Biochemist: The target is a DNA-binding transcriptional response regulator from Pseudomonas, possibly just one domain of it: MRELANAAERQTLGLEMTPPQADTQLPGHSLAARQEAFEAQCLRASLTRHKGDIKAVLNELQLPRRTLNEKMQRHALVREMFLG

Our starting binder is this nanobody, numbered sequentially rather than by an antibody scheme: QVQLVESGGGLVQAGGSLRLSCAASGFTSSNYSHHWYRQAPGKEREWVAAINWKGGPIHYADSVKGRFTISRDNAKNTVYLQMNSLKPEDTAVYYCNVYRALDDGYGAHYWGQGTQVTVSA

In silico complex, binder last:
Amino acid sequence: MRELANAAERQTLGLEMTPPQADTQLPGHSLAARQEAFEAQCLRASLTRHKGDIKAVLNELQLPRRTLNEKMQRHALVREMFLG
Amino acid sequence: QVQLVESGGGLVQAGGSLRLSCAASGFTSSNYSHHWYRQAPGKEREWVAAINWKGGPIHYADSVKGRFTISRDNAKNTVYLQMNSLKPEDTAVYYCNVYRALDDGYGAHYWGQGTQVTVSA
């Protein structure tokens, strides 16, 4: 609730920021949650760019294969999501 | 020994609903992601939905967004696919799949035997 009030206050002051919608399903804003979200974004972007080519993703992100596999498992990503 | 057993398939009229279940056993840890795939006659197998062991993140193929819901019950080590507003093009064998990163640096997919879903016009 505090975050919604802060966003509404910024909007009232004429700032161009759009307040985030409060949602009980949204992840928290902790540093760890933000890091996980950013990591997932980077993985999806690389997988999309390379159409699921794992070797290309490893090279772009400079990750060991084991590390990429663990991150994909954690974020529920499989190469078949990106083949097309 | 890892086993994935699907159930809940059947014949349903267009517009109807079905709930698929995938019971997983033989895993030594719960750190894995669950997926549903499907394969229609004469077509390649396609990915449908994903969920990790924490109950999120959740992903859906564009063709099923808004109609299908994946969920899990960790106490039963079971993943569900609730399929609503079914269309004839949803007719396929539906496969449960688990993806795990292995200690040897490789990832592995584990597959169930599949359950038939048939949607009549």

Where does it sit?

Structural biologist: On a largely helical patch running from target R65 to M81, with a loop at A76, L77 and V78, and R44 nearby. All structures and binding changes here are computed from modelled interfaces, not measured.

Biochemist: Trial 1 makes I51L, H59Q and A101L in the binder.

Structural biologist: Predicted binding is weaker. In CDR2, Q59 keeps the histidine's contacts and adds a hydrogen bond to target R44, while L51 stays peripheral. But L101 in CDR3 loses alanine's backbone hydrogen bond to target Q73, and framework Y37 loses its bond to target E80. New bonds to Q73 from binder S33 and Y99 apparently don't compensate.

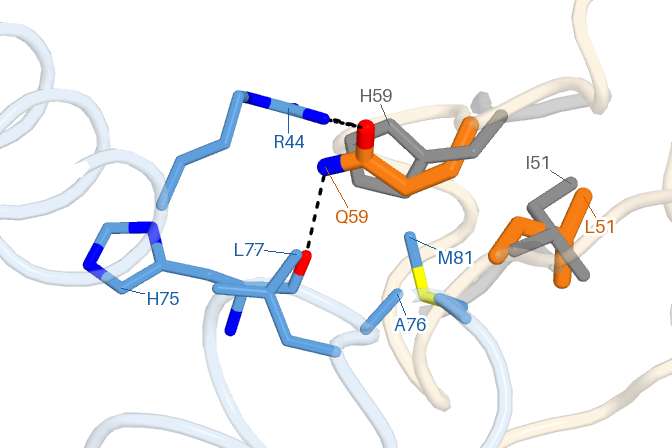
H59Q and I51L near target R44, H75, A76 and M81, with old side chains gray, new ones orange and target residues blue. Dashes in these pictures mark polar contacts in a single prediction; the text goes by what most predictions agree on, which may be fewer bonds.

Biochemist: Trial 2 tries Y32W, I51K and Y106S.

Structural biologist: A predicted loss against the incumbent, still the starting design. Serine removes the CDR3 ring lying against target R65, and the other positions only grazed the target. The variant can't be placed reliably, so the cause is unclear.

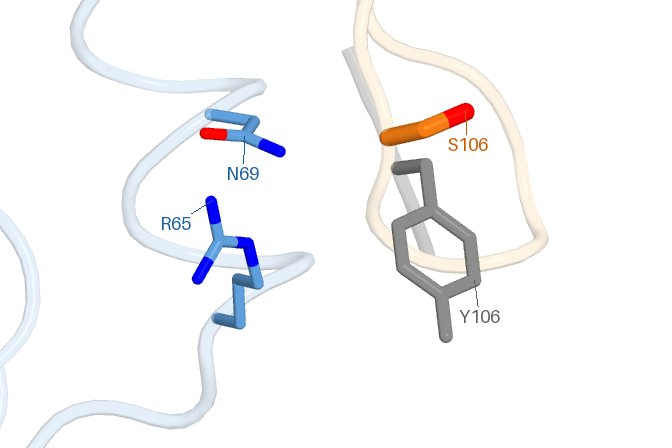
Y106S beside target R65 and N69.

Biochemist: And S33L with D103E, in trial 3?

Structural biologist: Much weaker predicted binding, with no dependable pose. Binder S33, in CDR1, rests against target A76, where leucine may not fit. D103 only brushed target R66, though its substitution could contribute.

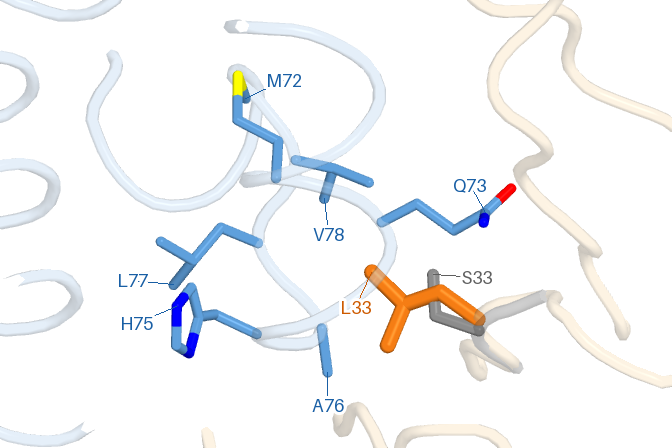
S33L overlaid on the earlier pose, near target Q73, A76 and V78.

Biochemist: Trial 4 pairs P57I with R100K.

Structural biologist: That gives a predicted gain and becomes the incumbent. I57 in CDR2 leans on target H75 as proline did, and K100 in CDR3 skims target Q73 as arginine did. Isoleucine may cover the histidine ring better, but the contacts don't explain the gain.

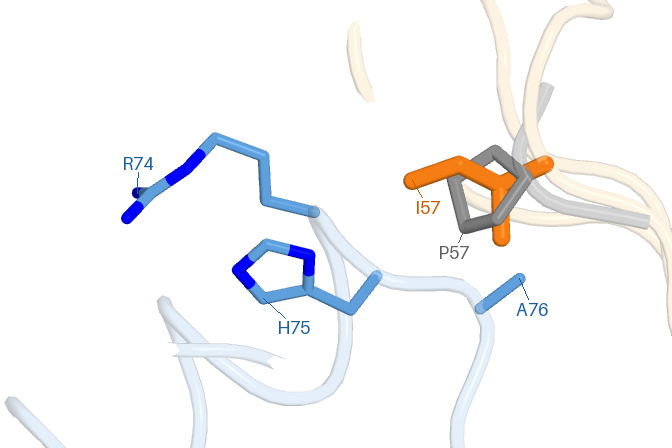
P57I beside target R74, H75 and A76.

Biochemist: What about N52S and G105H in trial 5?

Structural biologist: Predicted binding weakens. S52 in CDR2 gives up asparagine's hydrogen bond to the target R74 backbone, while H105 keeps glycine's backbone bond to target N69. Binder H35 also loses touch with target A76, and Y99 with M72, suggesting a looser fit.

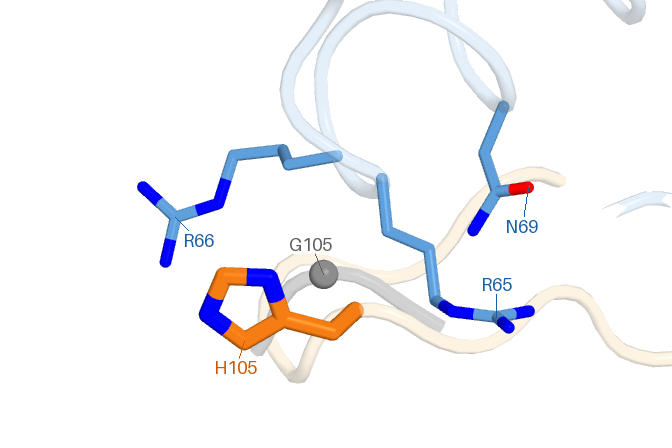
G105H near target R65, R66 and N69.

Biochemist: Trial 6 combines N52Y, H59V and Y106F.

Structural biologist: A large predicted loss, and the pose is uncertain. Valine can't reproduce binder H59's hydrogen bond to the target H75 backbone, and tyrosine may be too bulky beside target R74. F106 removes only a hydroxyl.

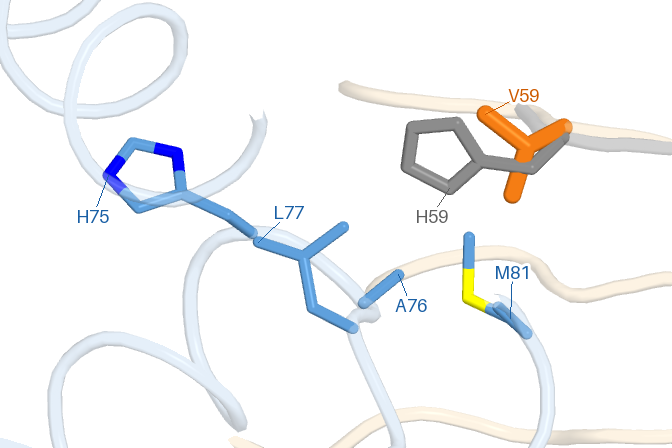
H59V overlaid on the earlier pose, near target H75, A76, L77 and M81.

Biochemist: Trial 7 makes Y32F and S33Y in CDR1.

Structural biologist: Predicted binding is far weaker, again without a trustworthy pose. Y32 hardly reached target Q73, so I suspect the new ring at 33 crowds target A76.

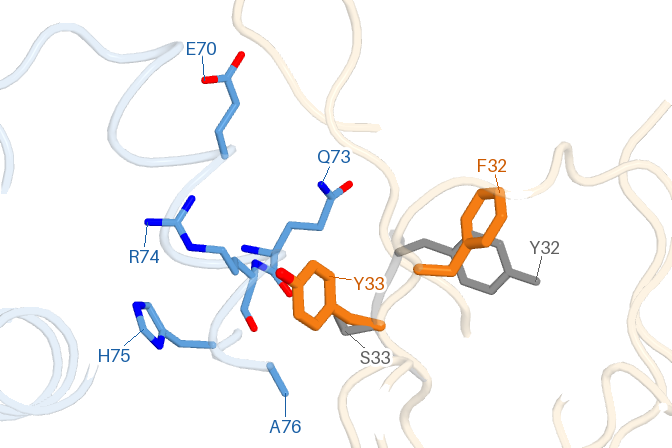
S33Y and Y32F overlaid on the earlier pose, near target Q73, R74 and A76.

Biochemist: Trial 8 has N52D, D103N and Y106F.

Structural biologist: Predicted binding is essentially unchanged, and the incumbent stays. F106 still lies against target R65, and N103 remains marginal. D52 loses the bond to the R74 backbone and binder H35 leaves A76, so those contacts look dispensable, at least in this combination.

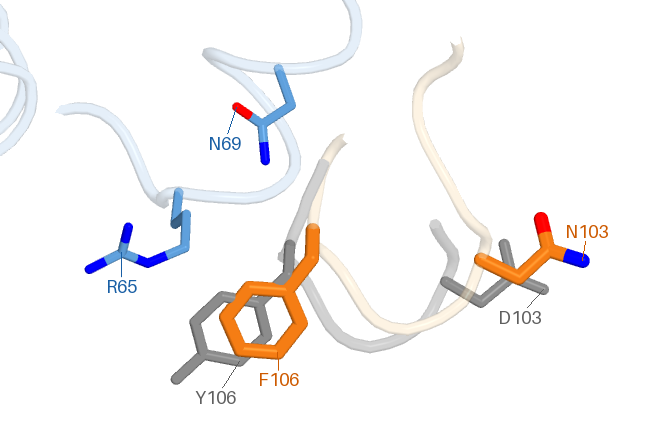
Y106F and D103N near target R65 and N69.

Biochemist: How do S33Q, Y99W and K100I fare in trial 9?

Structural biologist: The predicted loss is large. Q33 gains hydrogen bonds to the target backbone at M72, Q73 and L77, but W99 in CDR3 loses tyrosine's bond to N69 and its contact with M72. I100 has no lasting contact, and binder Y37's bond to E80 goes. New hydrogen bonds may be worth little if they displace established ones.

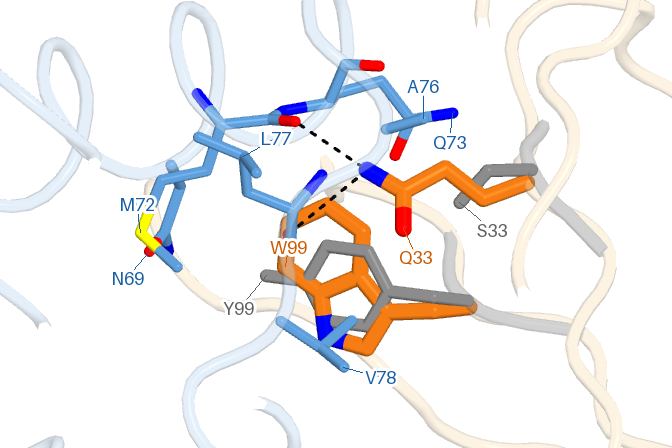
Y99W and S33Q near target N69, M72, Q73 and L77, with the old binder overlaid on the new pose.

Biochemist: Trial 10 is S33K, Y99V and G107S.

Structural biologist: Far weaker predicted binding, with no convincing placement. Valine lacks the reach and hydroxyl with which Y99 spans target N69 to V78, and lysine puts a long, charged chain beside A76. G107, in CDR3, only grazed N69.

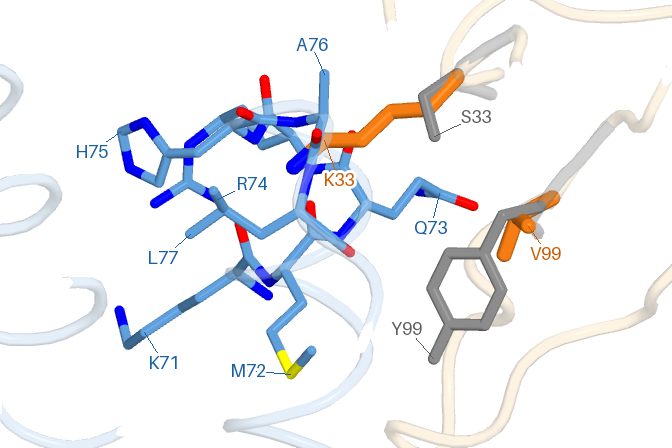
Y99V and S33K overlaid on the earlier pose, near target M72, Q73 and A76.

Biochemist: Trial 11 changes CDR3 with Y99T, A101H and G107H.

Structural biologist: The model predicts a large loss and settles on no clear pose. Threonine is probably too short to replace Y99, and histidine may crowd the spot where binder A101 nestles against target N69, E70 and Q73.

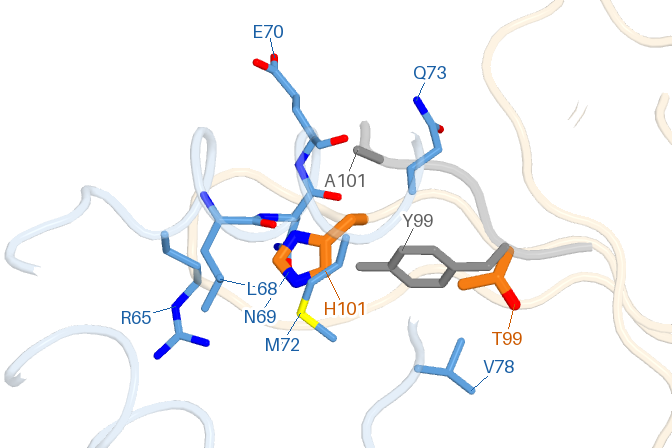
A101H and Y99T overlaid on the earlier pose, near target N69, E70, M72 and Q73.

Biochemist: Then N31F and S33D, in trial 12?

Structural biologist: Predicted binding is much weaker, and the pose unresolved. N31 in CDR1 bonded to target Q73 through its backbone, which phenylalanine could in principle preserve. Aspartate may bury a charge against A76. Every S33 replacement has accompanied a large loss, though never as the only substitution.

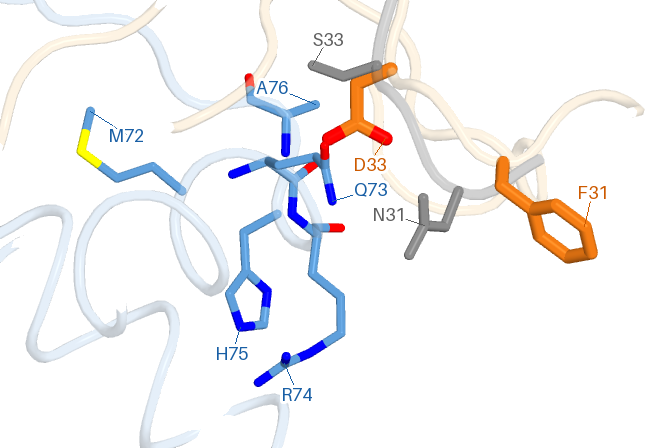
S33D and N31F overlaid on the earlier pose, near target Q73, R74 and A76.

Biochemist: Trial 13 brings H59L and G107P.

Structural biologist: A predicted loss. P107 now rests on target N69, but L59 keeps only the M81 contact, losing A76, L77 and the bond to the H75 backbone. That suggests greasy bulk can't replace this histidine.

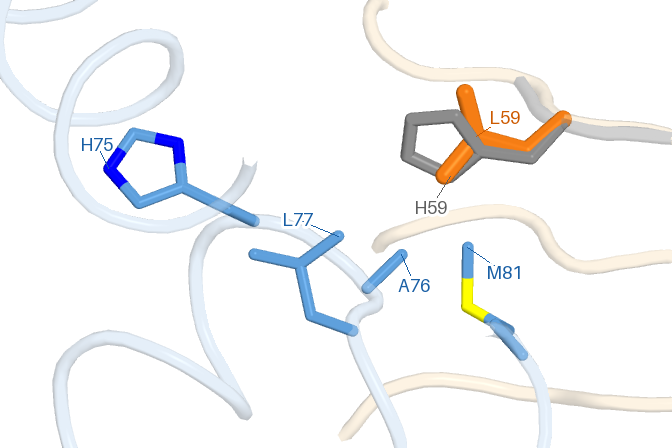
H59L near target H75, A76, L77 and M81, with the old binder overlaid on the new pose.

Biochemist: Trial 14 uses N52S, Y106D and H109R.

Structural biologist: Predicted binding comes out far weaker. R109 in CDR3 trades histidine's contact with target V78 for a salt bridge to E80. D106 leaves R65 without finding a stable partner. As in trial 5, S52 loses the R74 bond, and the binder's H35 and Y99 lose A76 and M72.

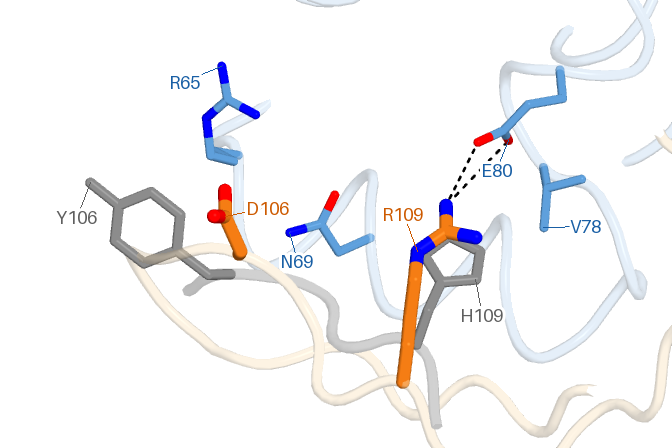
H109R and Y106D near target R65, N69, V78 and E80.

Biochemist: And trial 15, with N31D, Y106D and G107A?

Structural biologist: Predicted binding is stronger, making this the incumbent. The pose shifts, and this time D106 forms a salt bridge with target R65. D31 adds a side-chain hydrogen bond to Q73, and A107 settles against N69. None can be credited alone, and what D106 does evidently depends on its context.

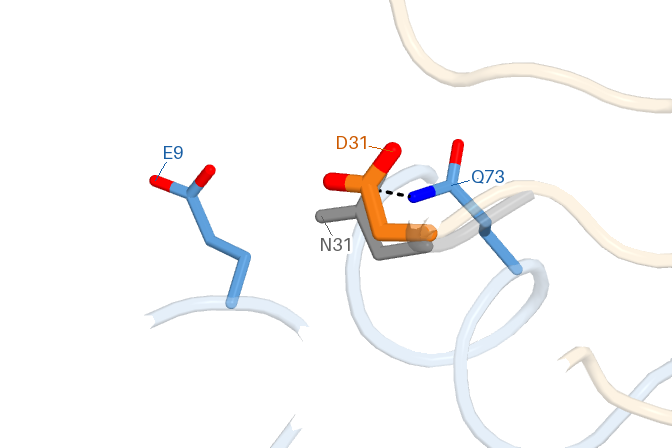
N31D with target Q73 and E9, the old binder overlaid on the new pose.

Biochemist: Trial 16 makes H34T, I58T and D104S.

Structural biologist: A predicted gain, so it replaces the incumbent. Positions 34 in CDR1 and 58 in CDR2 make no persistent target contact before or after, and 104 in CDR3 only skims R66. The pose shifts, and framework W47 loses contact with target V78. The loops may sit differently, but the contacts offer no explanation.

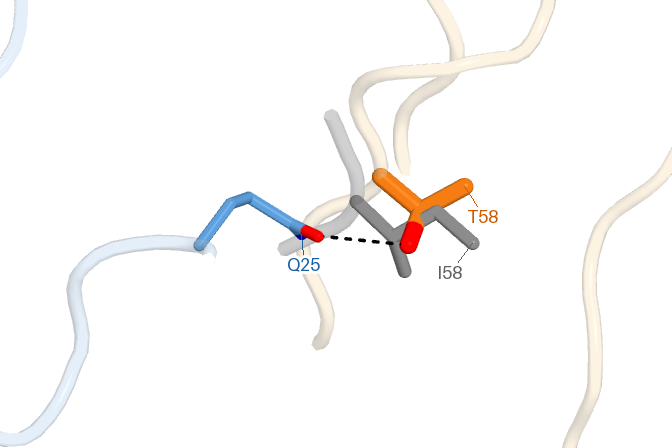
I58T with target Q25.

Biochemist: Which design is best overall?

Structural biologist: That one, carrying the substitutions from trials 4, 15 and 16. Its interface is confidently modelled, and its predicted binding is far stronger than the start's: QVQLVESGGGLVQAGGSLRLSCAASGFTSSDYSTHWYRQAPGKEREWVAAINWKGGITHYADSVKGRFTISRDNAKNTVYLQMNSLKPEDTAVYYCNVYKALDSGDAAHYWGQGTQVTVSA

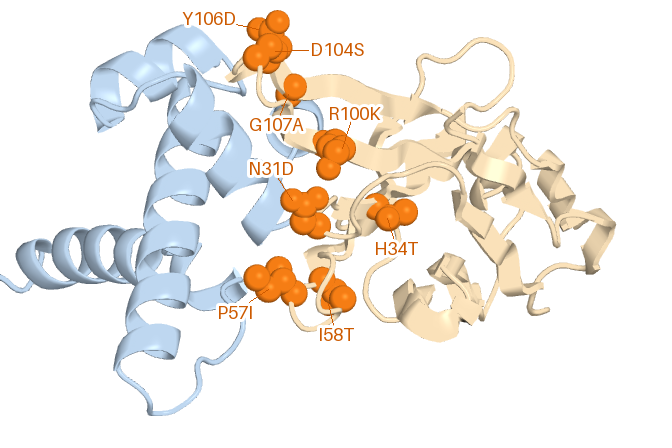
The final complex, with the target pale blue, the binder pale orange and side chains that differ from the start as orange spheres.

Biochemist: So what does this target want?

Structural biologist: The predictions favor a small serine at binder 33 against target A76, tyrosine at 99 spanning N69, M72, Q73 and V78, and histidine at 59 bonding to the H75 backbone and R44. They favor keeping framework Y37 and W47 at target E80 and M81, H35 and H109 at V78, and compact alanines at 101 and 107 by N69.

Isoleucine at 57 and aspartates at 31 and 106 belong to improved combinations, although D106's salt bridge and D31's extra bond are absent from the final interface. Avoid bulk or charge at 33, replacing Y99, aliphatic residues at 59, and trading close packing for new polar bonds. Since substitutions always came in groups, each preference remains an inference.